A helical minibinder against ribosomal protein bS6

A lone tryptophan, on a strand at the binding site, was the landmark of this target, the small ribosomal subunit protein bS6 from Bacillota. Around it lay a sheet of hydrophobic and charged side chains and a loop bearing a tyrosine.

Target sequence: MNKYELALVVSAKIEDDARTATVEKAKEYITRAGGTVTEVEDWGKKKLAYEVQKMSEAYYYFIQFDAEPTVPAEVEQDVRIMDNVLRFLVVRKDEK

Starting binder, 83 residues: SKMERLREEYAGYIKELLERGDYEGFEEVMFYLFAQVPGSAEDLRALFAYARRLRDKYGPKSKEARKIAIAIMVDASDLLAQQ

Structure prediction before any mutation:
Amino acid sequence: MNKYELALVVSAKIEDDARTATVEKAKEYITRAGGTVTEVEDWGKKKLAYEVQKMSEAYYYFIQFDAEPTVPAEVEQDVRIMDNVLRFLVVRKDEK
Amino acid sequence: SKMERLREEYAGYIKELLERGDYEGFEEVMFYLFAQVPGSAEDLRALFAYARRLRDKYGPKSKEARKIAIAIMVDASDLLAQQ
């Protein structure tokens, strides 16, 4: 059982309800893969370090979860094809 | 590489910002570094690795430092995937 963090960068061009649904779906992918979501951090709308499709801002979420080591790859597969997710990264938190 | 030179130039300043809790300054300088890195895969990987080291060192003591470092990592990783 390891601790992971999903950084989820969601389009600013969608309404609040669609953005919330996107985050809830990402959490669902984590739980369906056998992970347990422990925290969702809403960091708000932030400038992107580089522009994509004339977008210079996006919403950043940091989703903390506990899972077996096989879970992150499954989550990455599901998140990669999500609508409105501009970029994402899964990192292991307790790696030393 | 350009990222290696930038790291050498700014590492002392970045350390000072993080140690005194100036996370707004930390965010500004990291975004500046990202803007200076050309689109080469070598420089982007170096920026990712540096941000990862900063997240590992300072993230346990500061959620803001962790989030800023990871934001750079995710943006660099995404740009790398487009190479």

All structures here were computed, and every statement about binding is a prediction from a modeled interface, with nothing measured.

The binder relied mainly on helix 4. Its K67, I68, I70 and A71 covered the target's aromatic patch of W43, Y60 and F62, while M73 and V74 lay against target L89. Salt bridges flanked this center, joining binder R66 to target E5 and E41, and binder D75 and D78 to target R87. Each round changed the incumbent, the best design so far, and was compared with it.

Round 1. With M73A and L79Y, both in helix 4, predicted binding was far weaker. Binder M73 had rested on target L89, and L79 on target Y50, but the variant could not be placed reliably. Alanine may have removed useful packing, or tyrosine may have crowded the loop; the pair did not separate these possibilities.

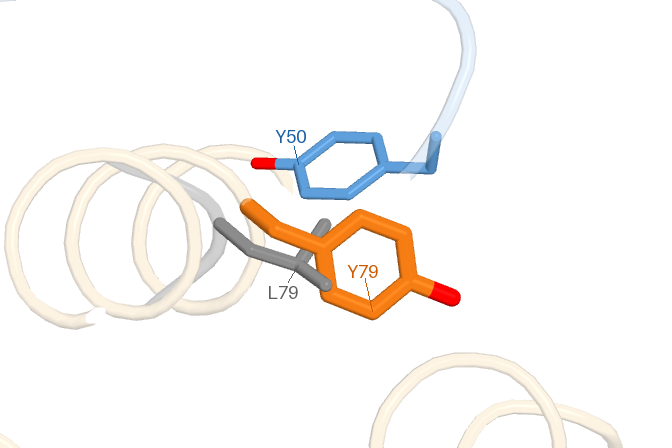
L79Y beside target Y50, with the old side chain in gray, the new one in orange and the target in blue. Here and below, any dashes link polar atoms that lie close in one sampled model; a bond that most other predictions lack is treated as absent in the text.

Round 2. P38M, in a loop, and I70K, in helix 4, scored far below the incumbent. Binder P38 had no lasting contact, whereas I70 had lain against target F62. No dependable pose remained. Burying a charge at a hydrophobic contact was a plausible cause, though losing the proline could also have altered the loop.

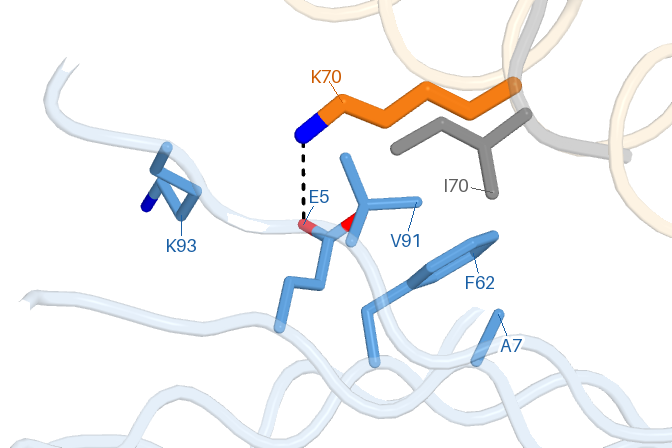
I70K among target E5, A7, F62, V91 and K93.

Round 3. V74Y alone, in helix 4, greatly underperformed in silico. The valine had nestled among target V9, R87, F88 and L89, and with tyrosine the model found no convincing arrangement. The space was probably too tight for an aromatic ring.

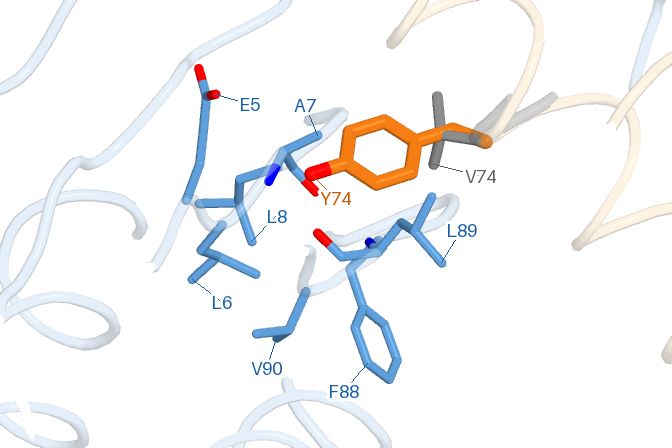
V74Y with target A7, F88, L89 and their neighbors.

Round 4. R55K in helix 3 and K67G in helix 4 left predicted binding about the same, and neither was kept. Binder R55 had only grazed target V91 and R92, while lysine settled against V91. Glycine gave up most of K67's contact with target W43 and F62; binder E64 and A71 also lost W43, and V74 lost V9, although D75 gained target Y50. Gains and losses may have canceled.

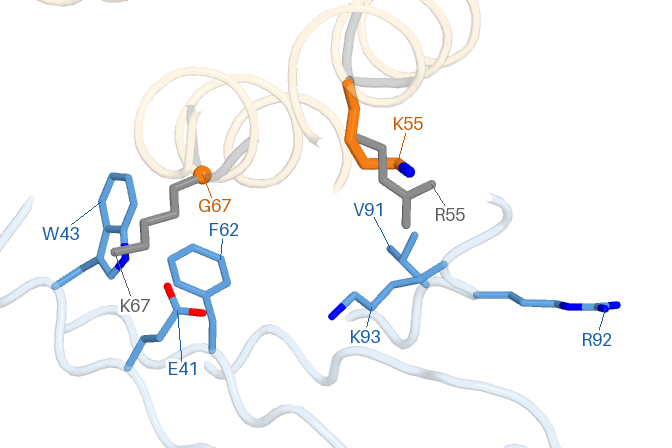
K67G and R55K with target E41, W43, F62, V91, R92 and K93.

Round 5. The helix 4 pair R66M and L79F scored far below the incumbent. Binder R66 had formed salt bridges with target E5 and E41, and L79 had touched target Y50; the variant's placement was uncertain. Methionine cannot pair with acidic side chains, which suggested one cause, but the bulkier phenylalanine could have contributed.

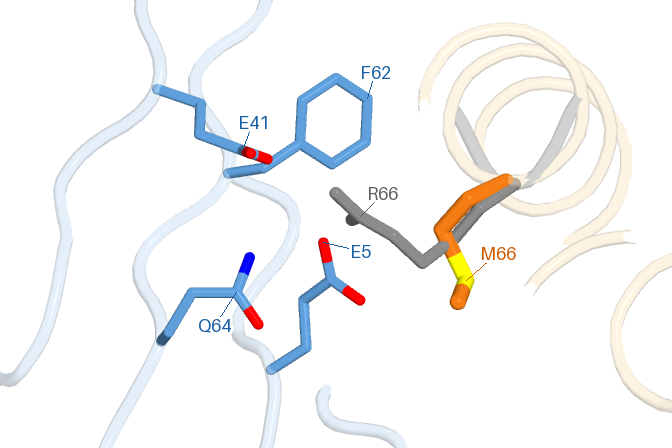
R66M near target E5, E41, F62 and Q64.

Round 6. K67G by itself made predicted binding weaker. Glycine again scarcely reached target W43 and F62, and binder E64, I68 and A71 all lost their contacts with W43. The long lysine side chain apparently helped seat the helix on the aromatic patch. Comparison with round 4 implied that R55K had offset this loss.

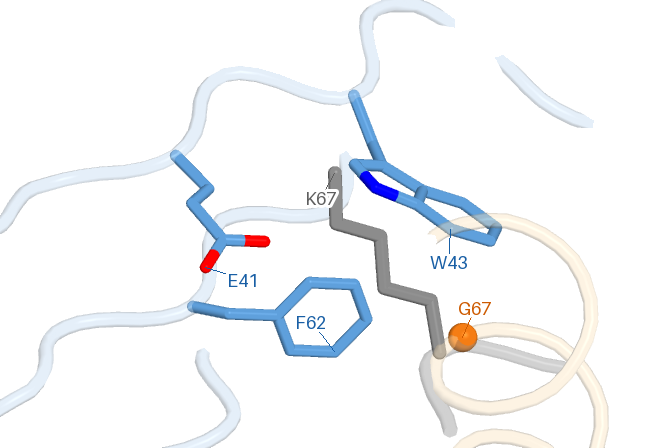
K67G beside target E41, W43 and F62.

Round 7. M73F with L79M, both in helix 4, underperformed by a wide margin in silico. The original contacts, on target L89 and Y50 respectively, gave way to an unreliable pose. Both replacements were hydrophobic, so shape seemed to matter at one or both positions.

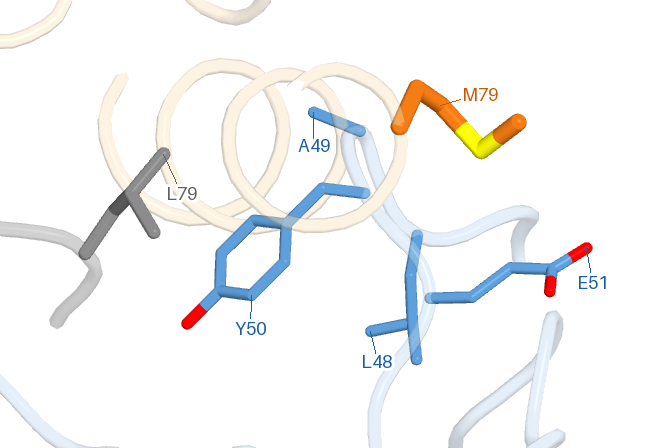
L79M alongside target L48, A49, Y50 and E51.

Round 8. Y13K in helix 1 and K67R in helix 4 scored above the incumbent, and both were carried forward. Position 13 made no persistent target contact before or after. Arginine preserved the packing on target W43 and F62 and added a salt bridge to E41. Its long reach and flat, charged tip suit an aromatic patch bordered by an acid, making it the likelier contributor, although it was not tested alone.

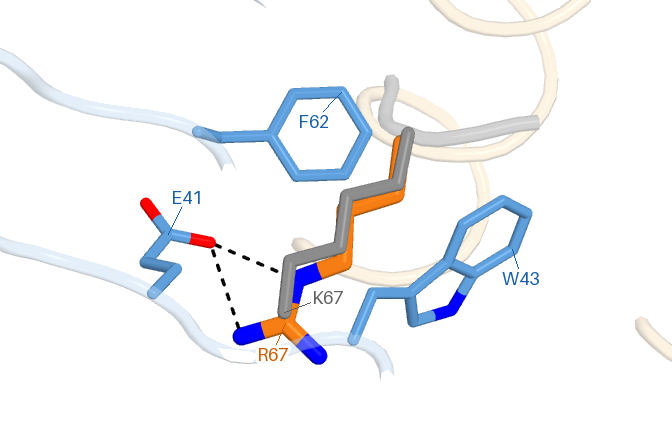
K67R with target E41, W43 and F62.

Round 9. Predicted binding was far weaker with F34Y in helix 2 and R67Y in helix 4. Binder F34 had lain on target A49 and Y50, and R67 had engaged E41, W43 and F62. The variant had no trustworthy pose. Tyrosine at 67 could not keep the salt bridge, and the added hydroxyl at 34 may have fitted poorly against the loop.

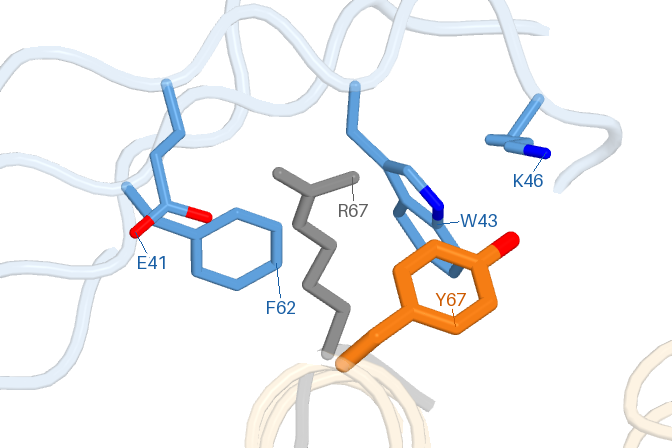
R67Y near target E41, W43, K46 and F62.

Round 10. I68L and D75R, in helix 4, scored far below the incumbent. Binder I68 had touched target W43, while D75 had a hydrogen bond to Y60 and a salt bridge with R87. The model could no longer settle on a placement. Setting one arginine opposite another was the more obvious liability, though the leucine's effect was unknown.

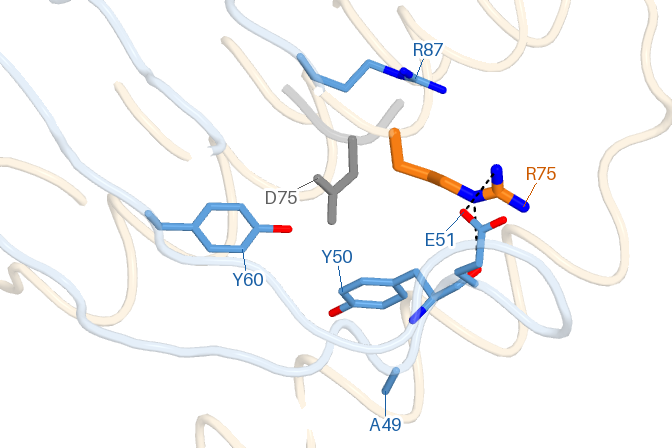
D75R among target A49, Y50, E51, Y60 and R87.

Round 11. D75W and S77L, also in helix 4, heavily underperformed in silico. Tryptophan traded the links to target Y60 and R87 for packing on M55, and position 77 lost its faint contact with L89. The binder shifted: its K15 reached target E76 and the V90 backbone, and its E19 met V91, while F34, F48 and R66 lost target A49, L89 and E41, respectively. The new contacts evidently did not repay the old.

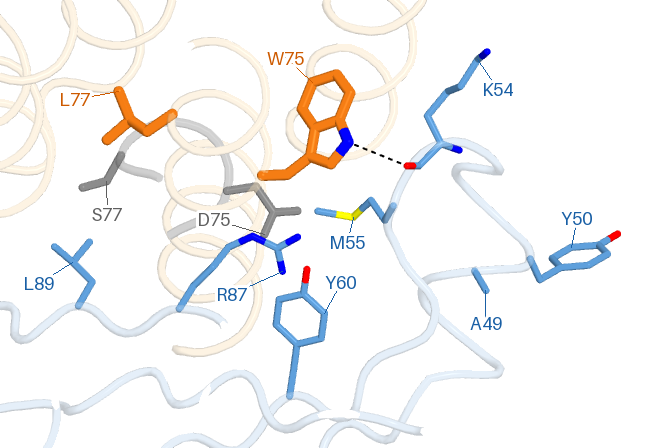
D75W and S77L with target Y50, M55, Y60, R87 and L89.

Round 12. The helix 4 substitutions M73E and D78Q made predicted binding much weaker. Binder M73 had covered target L89, and D78 had both hydrogen-bonded to Y50 and paired with R87. No reliable complex emerged. The pair put a charge at a hydrophobic contact and removed one from a salt bridge, and either could have been costly.

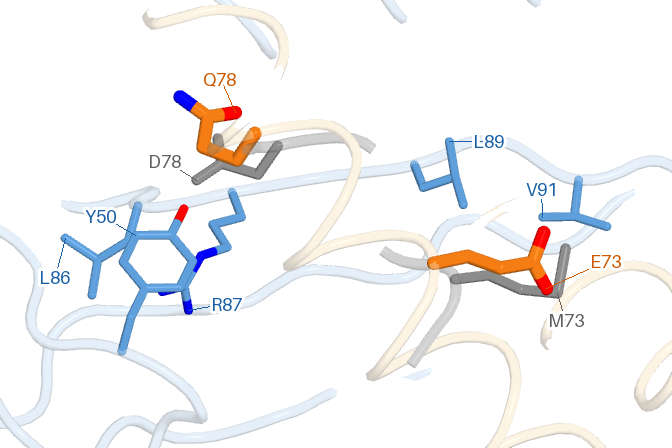
D78Q and M73E with target Y50, L86, R87, L89 and V91.

Round 13. V74I alone scored far below the incumbent. Isoleucine is just one carbon larger than the valine that had fitted among target V9, R87, F88 and L89, yet the pose became uncertain. Together with round 3, this pointed to a strict size limit in this part of helix 4.

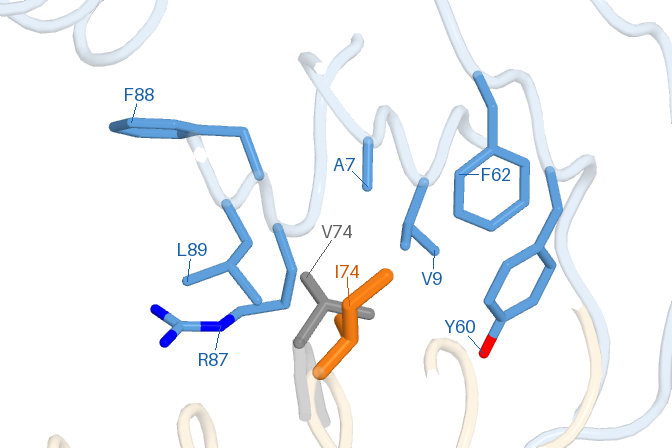
V74I among target A7, V9, Y60, F62, R87, F88 and L89.

Round 14. R67M with S77I, in helix 4, greatly underperformed in silico. Methionine could not reproduce arginine's salt bridge to target E41, and isoleucine added bulk where serine had just brushed L89. The binder lacked a credible placement. Since even glycine at 67 had retained a pose in an earlier background, lost charge seemed an incomplete explanation, and crowding at 77 may have contributed.

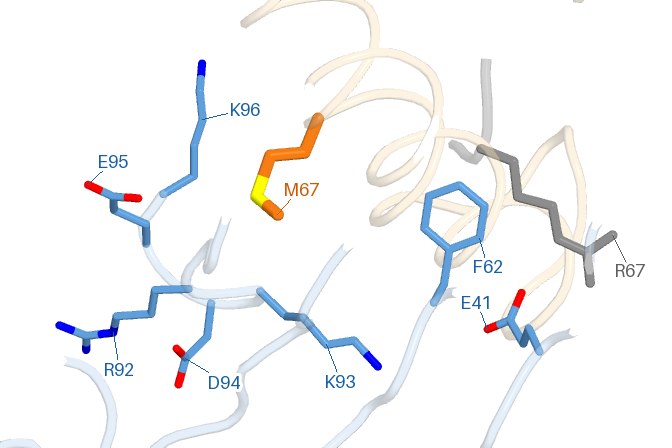
R67M with target E41, F62 and the stretch from R92 to K96.

Round 15. K57E, in helix 3, gave stronger predicted binding and joined the incumbent. Neither lysine nor glutamate held a contact with the target, so the contacts did not explain the result. An effect on the binder's own charge balance or helix stability was possible.

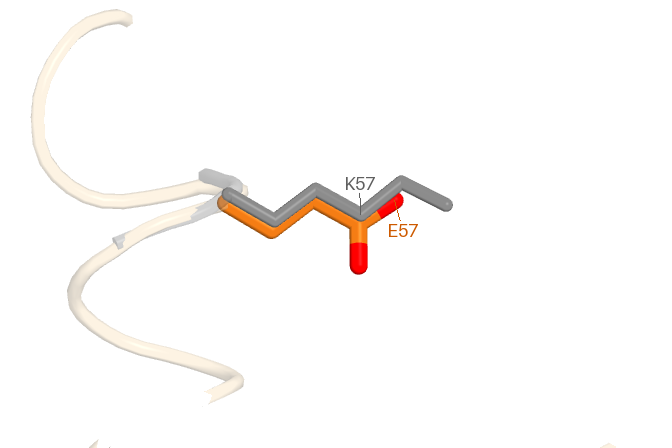
K57E, with no target residue near enough to be drawn.

Round 16. The single substitution I70N, in helix 4, scored far below the new incumbent. Isoleucine had pressed against target E5 and F62, and asparagine left no well-defined pose. This suggested a need for a nonpolar side chain over the sheet, in keeping with the lysine variant of round 2.

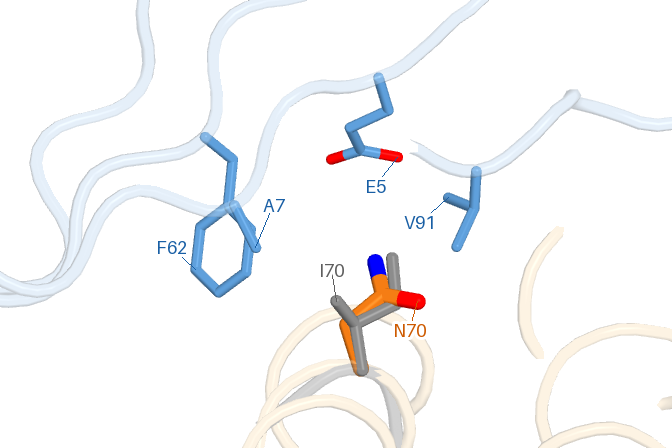
I70N near target E5, A7, F62 and V91.

Round 17. For D78I and Q82R, near the end of helix 4, predicted binding was far weaker. Both original residues had hydrogen-bonded to target Y50, and D78 had also paired with R87. The variant could not be positioned with confidence. Isoleucine offered neither polar interaction, and the added arginine may have been repelled by target R87.

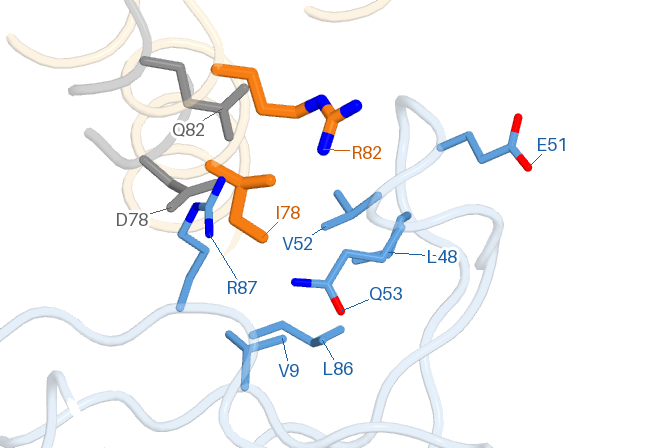
D78I and Q82R with target E51, V52, Q53, L86 and R87.

Round 18. F31Y in helix 2 and R55Y in helix 3 far outperformed the incumbent in silico, and both were kept. Position 31 stayed on target A49. Where R55 had only skimmed the surface, Y55 lay on target V91 and K93 and hydrogen-bonded to E5. Binder E27 also gained target W43 and K46, and R52 bonded to the backbone of target R92, while E64 lost its bond to W43 and D75 its packing on A49 and R87. The ring and hydroxyl of Y55 offered a reasonable explanation, but neither substitution was isolated.

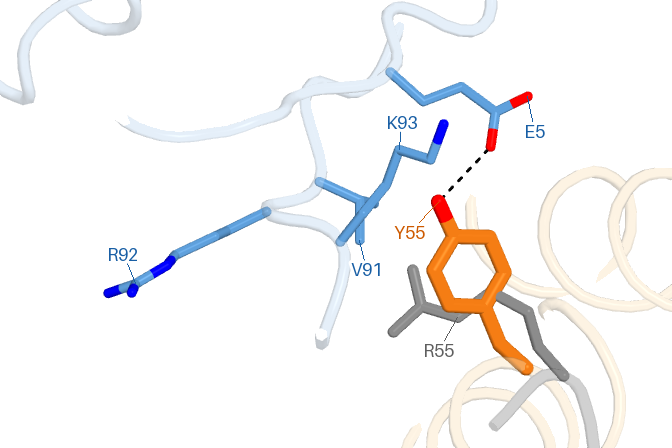
R55Y beside target E5, V91, R92 and K93.

Round 19. R66Y and D78M, in helix 4, scored far below the incumbent. Tyrosine exchanged salt bridges with target E5 and E41 for contact with K93. Methionine touched target V52 and R87 but lacked aspartate's bond to Y50 and bridge to R87. Binder D75 lost its R87 bridge too, and E27 left target W43. New contacts from binder V74 and D75 to Y60, and from S77 to R87, apparently could not replace the charge pairs.

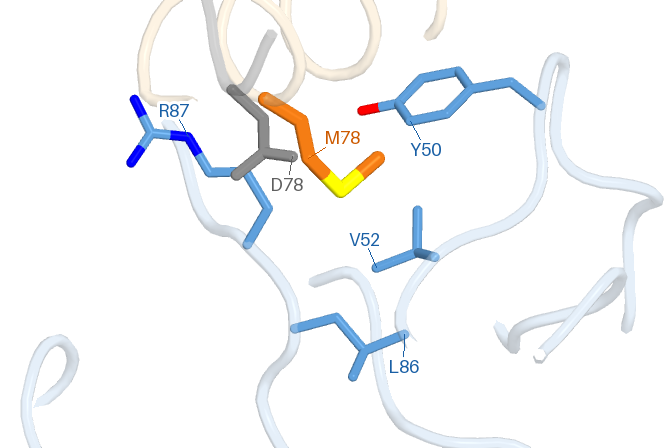
D78M with target Y50, V52, L86 and R87.

The best design overall came from round 18. It carried Y13K, F31Y, R55Y, K57E and K67R, had a confidently modeled interface, and scored far above the start.

Final sequence: SKMERLREEYAGKIKELLERGDYEGFEEVMYYLFAQVPGSAEDLRALFAYARRLYDEYGPKSKEARRIAIAIMVDASDLLAQQ

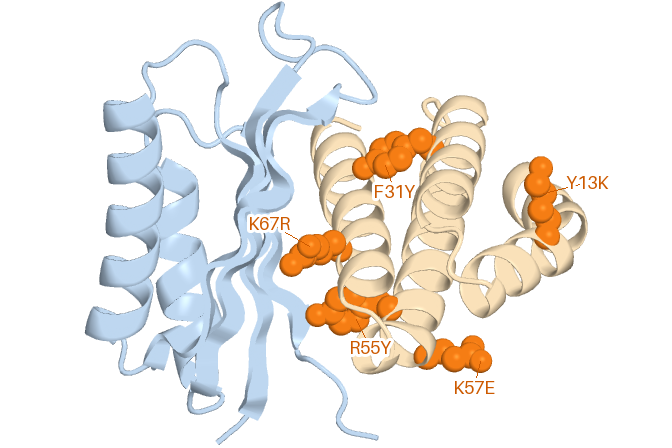
The final complex, with the target pale blue, the binder pale orange and side chains that differ from the start as orange spheres.

The predictions favored a closely fitted hydrophobic center on helix 4: binder I70 over target F62, M73 on L89 and V91, and a small valine at 74, with I68 and A71 against W43. Around it they favored complementary charges, with arginines at binder 66 and 67 facing the target's E5 and E41 patch, and aspartates at 75 and 78 facing R87. At the edges, the best design set Y31, F34 and L79 against the target's A49 and Y50 loop, and Y55 beside target E5, V91 and K93.

The clearest things to avoid, shown by single substitutions, were extra bulk at binder 74, a polar residue at 70 and glycine at 67. Paired substitutions argued less directly against reshaping 73 or 79, enlarging 77, and removing the charges at 66, 67, 75 or 78.